Scientist: The target is the large ribosomal subunit protein uL24c from Pyropia yezoensis, or possibly one domain of it: MKGPSKTTKNNTKIKLKKGDLVQVISGSDKTKTGEIIAIIYKTNKVIVKGINLKVKHKKPQQEGETGEIIKFEAPIHTSNVMLFSEQNNIASRSSVIINDKGQKIRKLKKTGELIK

The starting binder is a nanobody: QVQLVESGGGLVQAGGSLRLSCAASGSVSFILVMGWYRQAPGKQRELVAVITASGNTQYADSVEGRSTISSDNAKNTVYLQLSSLKPEDTAVYYCNALLYDEDNDDAIYDYWGQGTQVTVSS

A model of the two together, with the target as the first chain:
């Protein structure tokens, strides 16, 4: 059987980091915010707390009986989120700058806020 | 492929405690949910406890207050601490994991371990 091993090389320049606060900018969760809990570099996806919730069902044993319901966050593509400034209540793209110590940091384009 | 390997089962006296471990090995992409189910003789498999990638936990009513689920993400391992064990807790305990397969059209697969016997004697 031909394996669908369509592995994308992990050299994508994802600017988002674990712990970032982001806002969903498209889809059914649009406008919701949450903290990034994981980044999946191969497919350019993130897992955001409280966002893209799916359920795992266990079939009911009897008619009318409710099965088990487990809610979990499923990955969402990074194109569907932006960094969110709580201070200014606005989503913004970012750029990478070099600070006085030669370290790369991120700057929100709309607010000028610096984040690590 | 992914394998789930359970350990920590065995015979224990009522009122005792056990710590179950489950390690995921192989080509593990990303674990979305990991946890434990159990099946007693003549019964259907039932949830015991789960933990999600976000750290959210859920416990069956029958073990809430006397069980703790935790994870070590660096080792792709989940632990279940059971205390105040009762004969009713006698069952085969199965590890379960929902994995995101980033190599296969974002598929989510459900993996099961082979189970570990827990027997609580009165």
């Amino acid at each position: 059987m031909k394996g669908p091993s369509k592995t994308t090389k992990n050299n994508t320049k994802i600017k988002l980091k674990k712990g970032d606060l982001v806002q969903v900018i498209s889809g059914s969760d649009k406008t919701k915010t949450g903290e990034i809990i994981a980044i999946i570099y191969k497919t350019n996806k993130v897992i955001v707390k409280g966002i893209n919730l799916k359920v795992k069902h266990k079939k009911p044993q009897q008619e009318g009986e409710t099965g088990e319901i487990i809610k979990f966050e499923a990955p969402i593509h990074t194109s569907n989120v932006m960094l969110f400034s709580e201070q200014n209540n606005i989503a913004s793209r970012s750029s990478v700058i070099i600070n006085d110590k030669g370290q790369k940091i991120r700057k929100l384009k709309k607010t000028g806020e610096l984040i690590k | 492929q992914v394998q789930l390997v359970e350990s920590g089962g065995g015979l224990v006296q009522a009122g005792g405690s056990l710590r179950l471990s489950c390690a995921a090995s192989g080509s593990v992409s990303f674990i979305l949910v990991m946890g434990w189910y159990r099946q007693a003789p003549g019964k259907q498999r039932e949830l015991v406890a789960v933990i999600t990638a976000s750290g959210n936990t859920q416990y069956a009513d029958s073990v809430e207050g006397r069980s703790t689920i935790s994870s070590d993400n660096a080792k792709n391992t989940v632990y279940l601490q059971l205390s105040s064990l009762k004969p009713e807790d006698t069952a085969v305990y199965y590890c379960n994991a929902l994995l995101y397969d980033e190599d296969n059209d974002d598929a989510i697969y459900d993996y099961w371990g082979q189970g570990t016997q827990v027997t609580v004697s009165s």

Where do they meet?

Colleague: On several target strands and neighboring loops. The target offers hydrophobic side chains, including Ile37, Ile40, Ile47, Ile70, Phe72 and Pro75, among charged ones such as Lys42, Lys45, Lys56, Glu68 and Glu73. All three CDR loops and some framework residues take part. Numbering is sequential along each chain, with no antibody scheme. Every structure and outcome here is computed, not measured. Each trial makes swaps in the binder and is compared with the template, the best design so far.

Scientist: The first trial is Ile108Asn in CDR3, where the isoleucine rests against the target's Phe72. What happens?

Colleague: It is predicted to be severely damaging, and no reliable pose emerges. A polar amide is probably a poor substitute for a hydrocarbon side chain beside that ring. Ile108 stays.

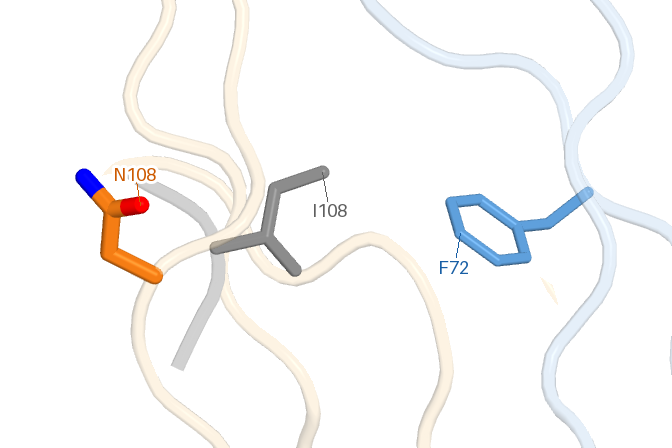
Ile108Asn near the target's Phe72, overlaid on the earlier pose, with the old side chain gray, the new one orange and target residues blue. Each close-up shows one of several predicted models, with close polar atoms joined by dashes; some don't hold up in repeat predictions, and the text doesn't count them.

Scientist: In CDR1, Phe30 lies against the target's Ala38 and Ile47. How does Phe30Tyr fare?

Colleague: It is predicted to be tolerated, without a gain, so the template stands. Tyrosine touches the same residues, suggesting that the ring does the work and the hydroxyl adds little.

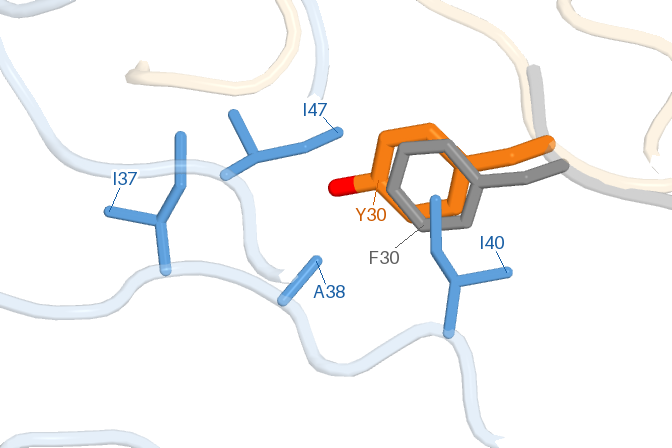
Phe30Tyr with the target's Ile37, Ala38, Ile40 and Ile47.

Scientist: What about Asn56Arg in CDR2? The asparagine only grazes the target's Glu73.

Colleague: Predicted affinity increases, and this becomes the template. Arg56 forms a salt bridge with Glu73, although the binder's Leu98 loses contact with the target's Lys56. Arginine's greater reach and positive charge likely explain the gain.

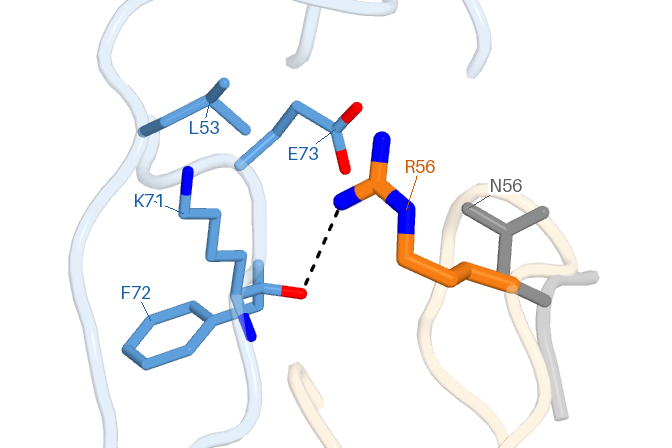
Asn56Arg with the target's Leu53, Lys71, Phe72 and Glu73.

Scientist: Also in CDR2, Val50 contacts the target's Ile70, and Ser54 hydrogen-bonds to its Glu73. What does Val50Gly + Ser54Gly do?

Colleague: Computed binding is about unchanged, and neither swap is kept. Gly50 just brushes Ile70, while Gly54 brushes the target's Ile37, Lys49 and Glu73. The binder's Val33 and Leu47 now meet Ile70, which may make up for the missing valine.

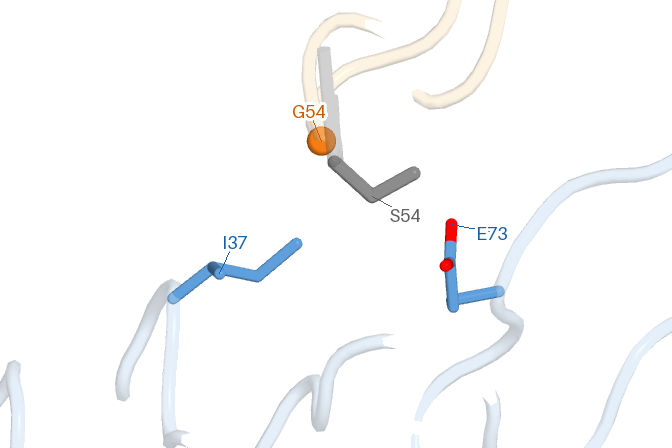
Ser54Gly with the target's Ile37 and Glu73.

Scientist: Tyr100 in CDR3 sits against the target's Ile40 and Pro75. And with Tyr100Arg?

Colleague: Computed binding goes down sharply, with no dependable pose, so tyrosine remains. Arginine would bring a positive charge to a hydrophobic patch near the target's Lys45, which is plausibly unfavorable.

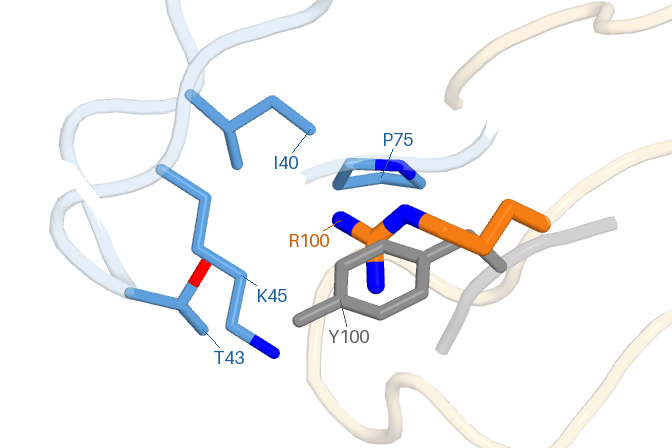
Tyr100Arg with the target's Ile40, Thr43, Lys45 and Pro75.

Scientist: Gln58 in CDR2 hydrogen-bonds to the backbone of the target's Ile69. What comes of Gln58Leu?

Colleague: It comes out far behind in the prediction and is dropped. There is no trustworthy pose to inspect. Leucine cannot make that hydrogen bond, and a branched, nonpolar group may fit poorly beside backbone polar atoms and the target's Glu68.

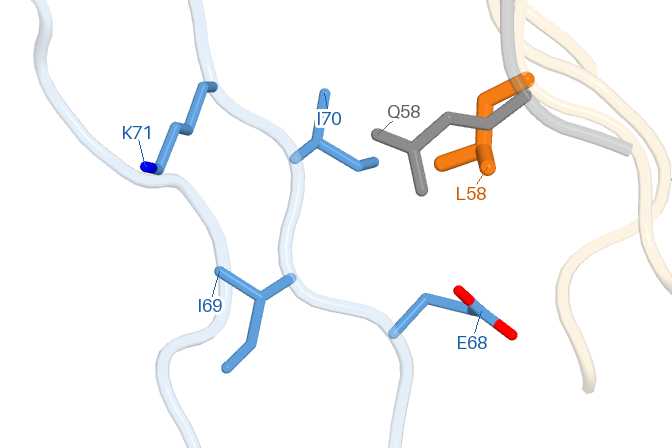
Gln58Leu overlaid on the earlier pose, with the target's Glu68, Ile69, Ile70 and Lys71.

Scientist: In this template, Phe30 touches the target's Ala38, Ile40 and Ile47. How about Phe30Trp?

Colleague: The swap is predicted to be harmless, but no better, so phenylalanine stays. Tryptophan keeps Ala38 and Ile40, leaves Ile47, and reaches the target's Lys2 and Ile39. The binder's Asn96 also loses its hydrogen bond to the target's Lys56. Position 30 seems roomy enough for different aromatic rings.

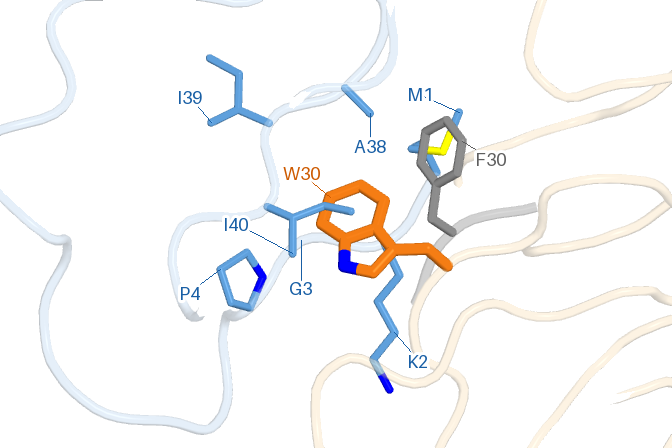
Phe30Trp with the target's Lys2, Ala38, Ile39 and Ile40 among the residues drawn.

Scientist: What does Val50Met do, given the valine's contact with the target's Ile70?

Colleague: Predicted affinity decreases steeply, no convincing pose is found, and Val50 is retained. Since glycine was accepted in a paired swap, the likely problem is space: neighbors can cover a gap, but may be unable to accommodate a longer side chain.

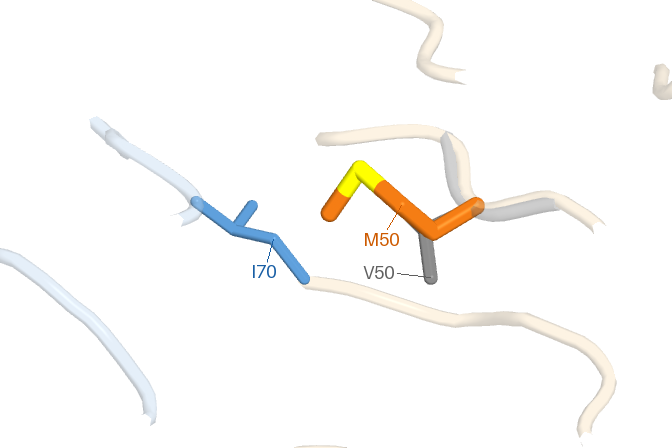
Val50Met overlaid on the earlier pose, with the target's Ile70.

Scientist: Take Ala53Leu + Asp105Pro. Ala53 in CDR2 hardly reaches the target's Ile37, and Asp105 in CDR3 has no consistent target contact.

Colleague: The pair is predicted to be advantageous, and both enter the template. Leu53 nestles against the target's Ile37 and Ile47, while the binder's Phe30 shifts from Ile47 to Ile39. Pro105 meets the target's Thr43, and its backbone hydrogen-bonds to Lys45. Leucine may cover the hydrophobic surface better and proline may steady the loop, but their contributions cannot be separated.

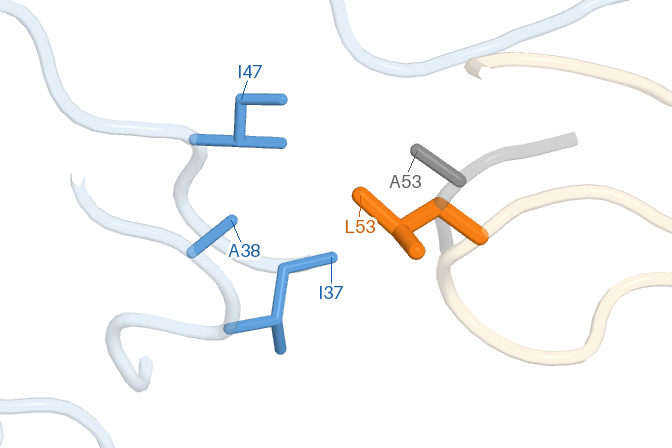
Ala53Leu with the target's Ile37, Ala38 and Ile47.

Scientist: Tyr100 now hydrogen-bonds to the target's Thr43 and Lys45, besides touching Ile40 and Pro75. What does Tyr100Arg do in this setting?

Colleague: Again it is predicted to be very harmful, yields no reliable pose and is discarded. The repeat suggests a mismatch between arginine and this patch that the altered loop does not relieve.

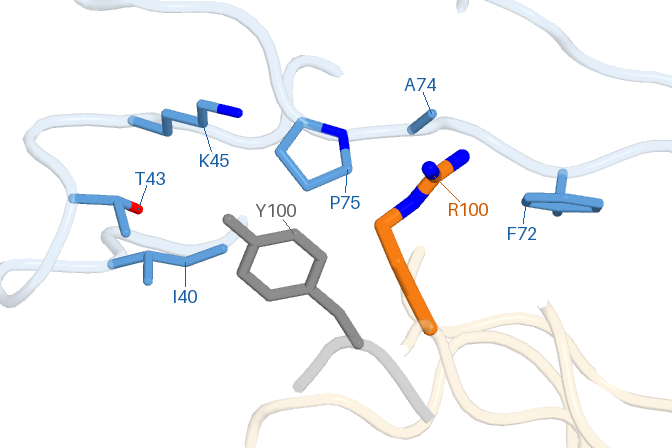
Tyr100Arg with the target's Ile40, Thr43, Lys45, Phe72, Ala74 and Pro75.

Scientist: Glu102 in CDR3 leans on the target's Lys42. What about reversing its charge with Glu102Lys?

Colleague: Predicted affinity holds about level, and the template is unchanged. Lys102 hydrogen-bonds to Lys42 through its backbone. The binder's Asp103 loses its salt bridge to Lys42, and Tyr100 its hydrogen bond to Thr43. These polar contacts may be worth little, perhaps because water competes for them.

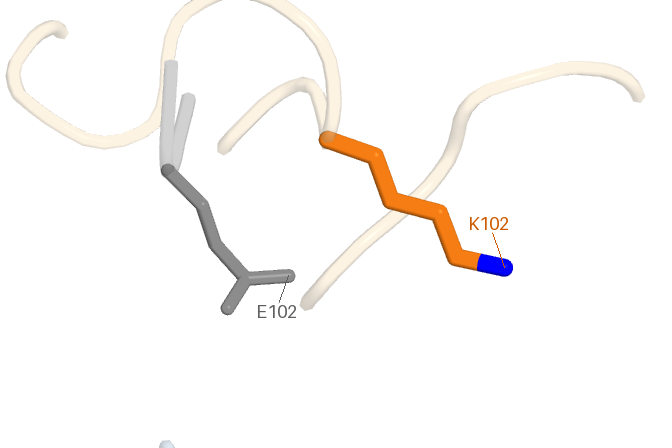
Glu102Lys, with the old binder overlaid on the new pose and no target residue close enough to draw.

Scientist: Arg56 has its salt bridge to the target's Glu73. How does Arg56Tyr compare?

Colleague: It comes out behind in the prediction, so arginine stays. Tyr56 finds no lasting contact with the target. Together with the earlier asparagine, this suggests that the position benefits from a positive charge reaching Glu73, and that bulk is no substitute.

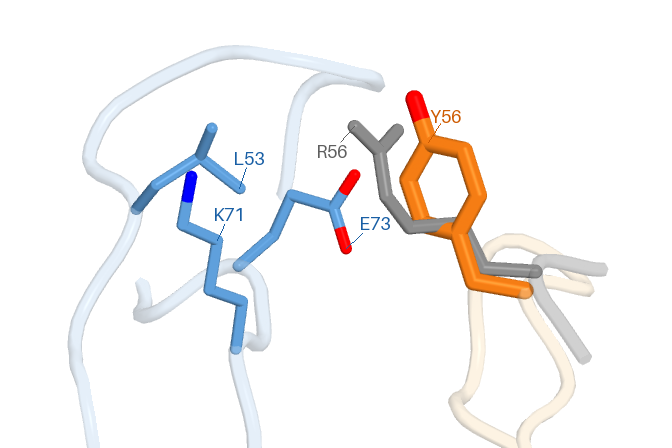
Arg56Tyr with the target's Leu53, Lys71 and Glu73.

Scientist: Consider Ser54Pro + Tyr100Leu. The serine hydrogen-bonds to the target's Glu73, and the tyrosine contacts its Ile40, Thr43, Lys45 and Pro75.

Colleague: Together they are predicted to be tolerated, with no advantage, and are not carried forward. Pro54 lies against the target's Ile37, Lys49 and Glu73. Leu100 keeps Ile40 and Pro75 without the hydrogen bonds. Elsewhere, the binder's Arg56 gains a hydrogen bond to the target's Lys71 backbone, Thr52 leaves Phe72, and contacts around Lys42 rearrange. Nonpolar contact appears able to stand in for both hydroxyl groups, though one swap could be offsetting the other.

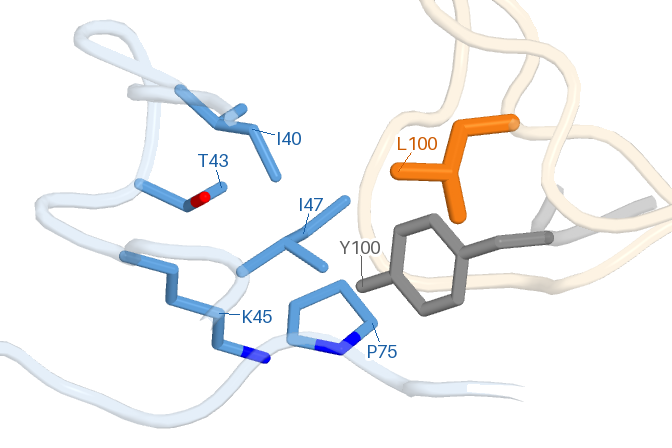
Tyr100Leu with the target's Ile40, Thr43, Lys45, Ile47 and Pro75.

Scientist: And Gln58Gly + Tyr100Ala? Gln58 now only skims the target's Ile69, while Tyr100 has the same contacts as before.

Colleague: Computed binding scarcely moves, so the template stands. Gly58 lightly touches the target's Glu68 and Ile70, and Ala100 keeps only Pro75. The binder's Asn96 loses its hydrogen bond, but Pro105 picks up the target's Ile40, Lys45 and Pro75, perhaps filling in for the ring. Neither original side chain seems essential here, so the earlier losses with Arg100 and Leu58 may owe more to what was introduced than to what was removed.

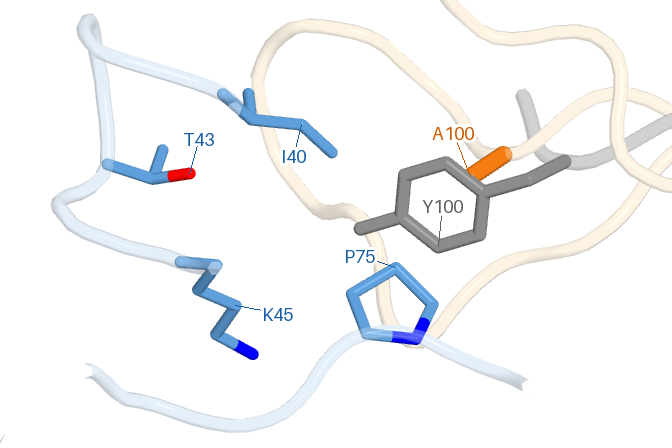
Tyr100Ala with the target's Ile40, Thr43, Lys45 and Pro75.

Scientist: What of Arg56Tyr + Asn96Gln? The binder's Arg56 pairs with the target's Glu73, and Asn96 in CDR3 hydrogen-bonds to the target's Lys56.

Colleague: Predicted affinity decreases, and both are dropped. Tyr56 merely grazes the target's Ile69 and Lys71, and Gln96 has no stable target contact. Arg56Tyr was already unfavorable alone and could account for this, leaving the effect of Asn96Gln uncertain.

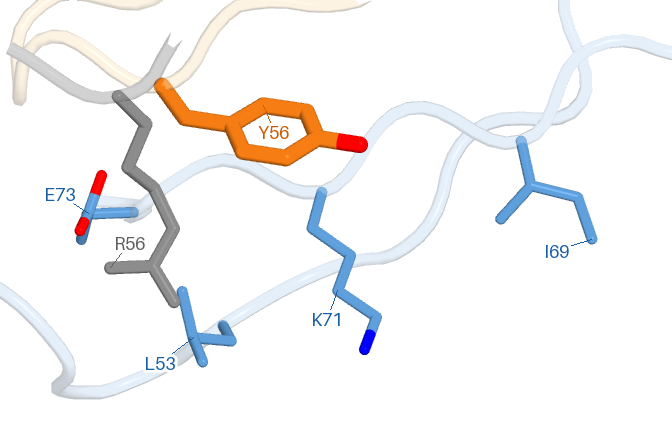
Arg56Tyr with the target's Leu53, Ile69, Lys71 and Glu73.

Scientist: Gln58 still only skims the target's Ile69. What does Gln58Lys do?

Colleague: It is predicted to be helpful and joins the template. Lys58 makes only light contact with the target's Glu68, Ile69 and Ile70, so the contacts don't explain the gain. Attraction to Glu68 is possible, but no salt bridge appears.

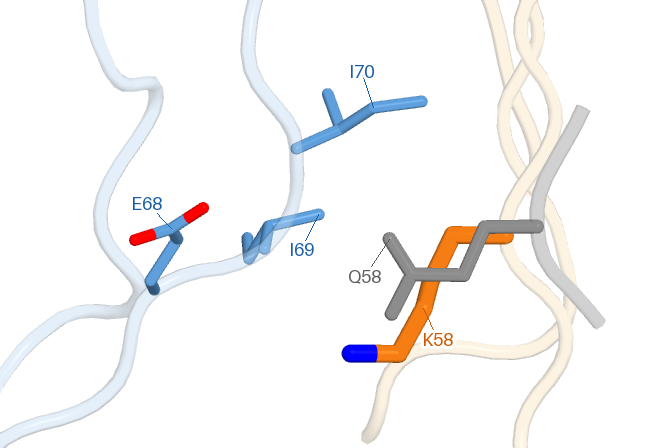
Gln58Lys with the target's Glu68, Ile69 and Ile70.

Scientist: Which design is best overall?

Colleague: The one carrying Ala53Leu + Asn56Arg + Gln58Lys + Asp105Pro: QVQLVESGGGLVQAGGSLRLSCAASGSVSFILVMGWYRQAPGKQRELVAVITLSGRTKYADSVEGRSTISSDNAKNTVYLQLSSLKPEDTAVYYCNALLYDEDNPDAIYDYWGQGTQVTVSS

It comes out far ahead of the start in the prediction, with a confidently modelled interface.

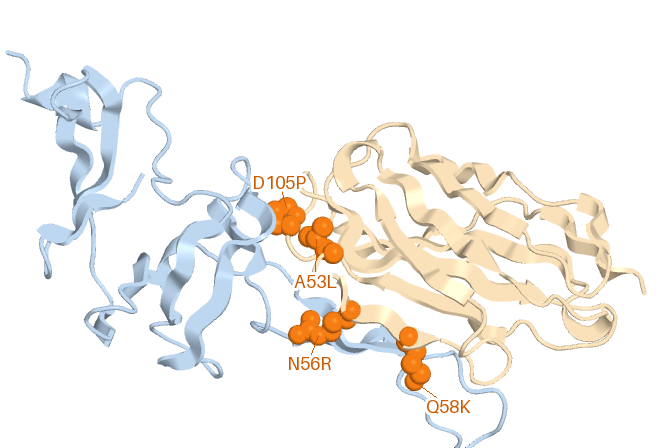
The whole final complex, with the target pale blue, the binder pale orange and side chains that differ from the start as orange spheres.

Scientist: So what does this target want from a binder?

Colleague: The predictions favor hydrophobic coverage with well-placed charges. The binder's Leu32, Val33, Thr52 and Leu98 gather around the target's Phe72, and Val50 meets Ile70. An aromatic at position 30 covers the target's Ala38 region, and Leu53, favored together with Pro105, covers Ile37 and Ile47. Position 100 accepts tyrosine or, in the pairs tried, a smaller nonpolar residue.

For charge, they favor arginine at binder position 56, facing the target's Glu73, and lysine at 58. The binder's Asn96 and Asp110 engage the target's Lys56, though their individual value is not established. Positions 54 and 102 appear permissive.

The predictions weigh most heavily against arginine at 100, methionine at 50, leucine at 58 and asparagine in place of Ile108, and less heavily against tyrosine in place of Arg56.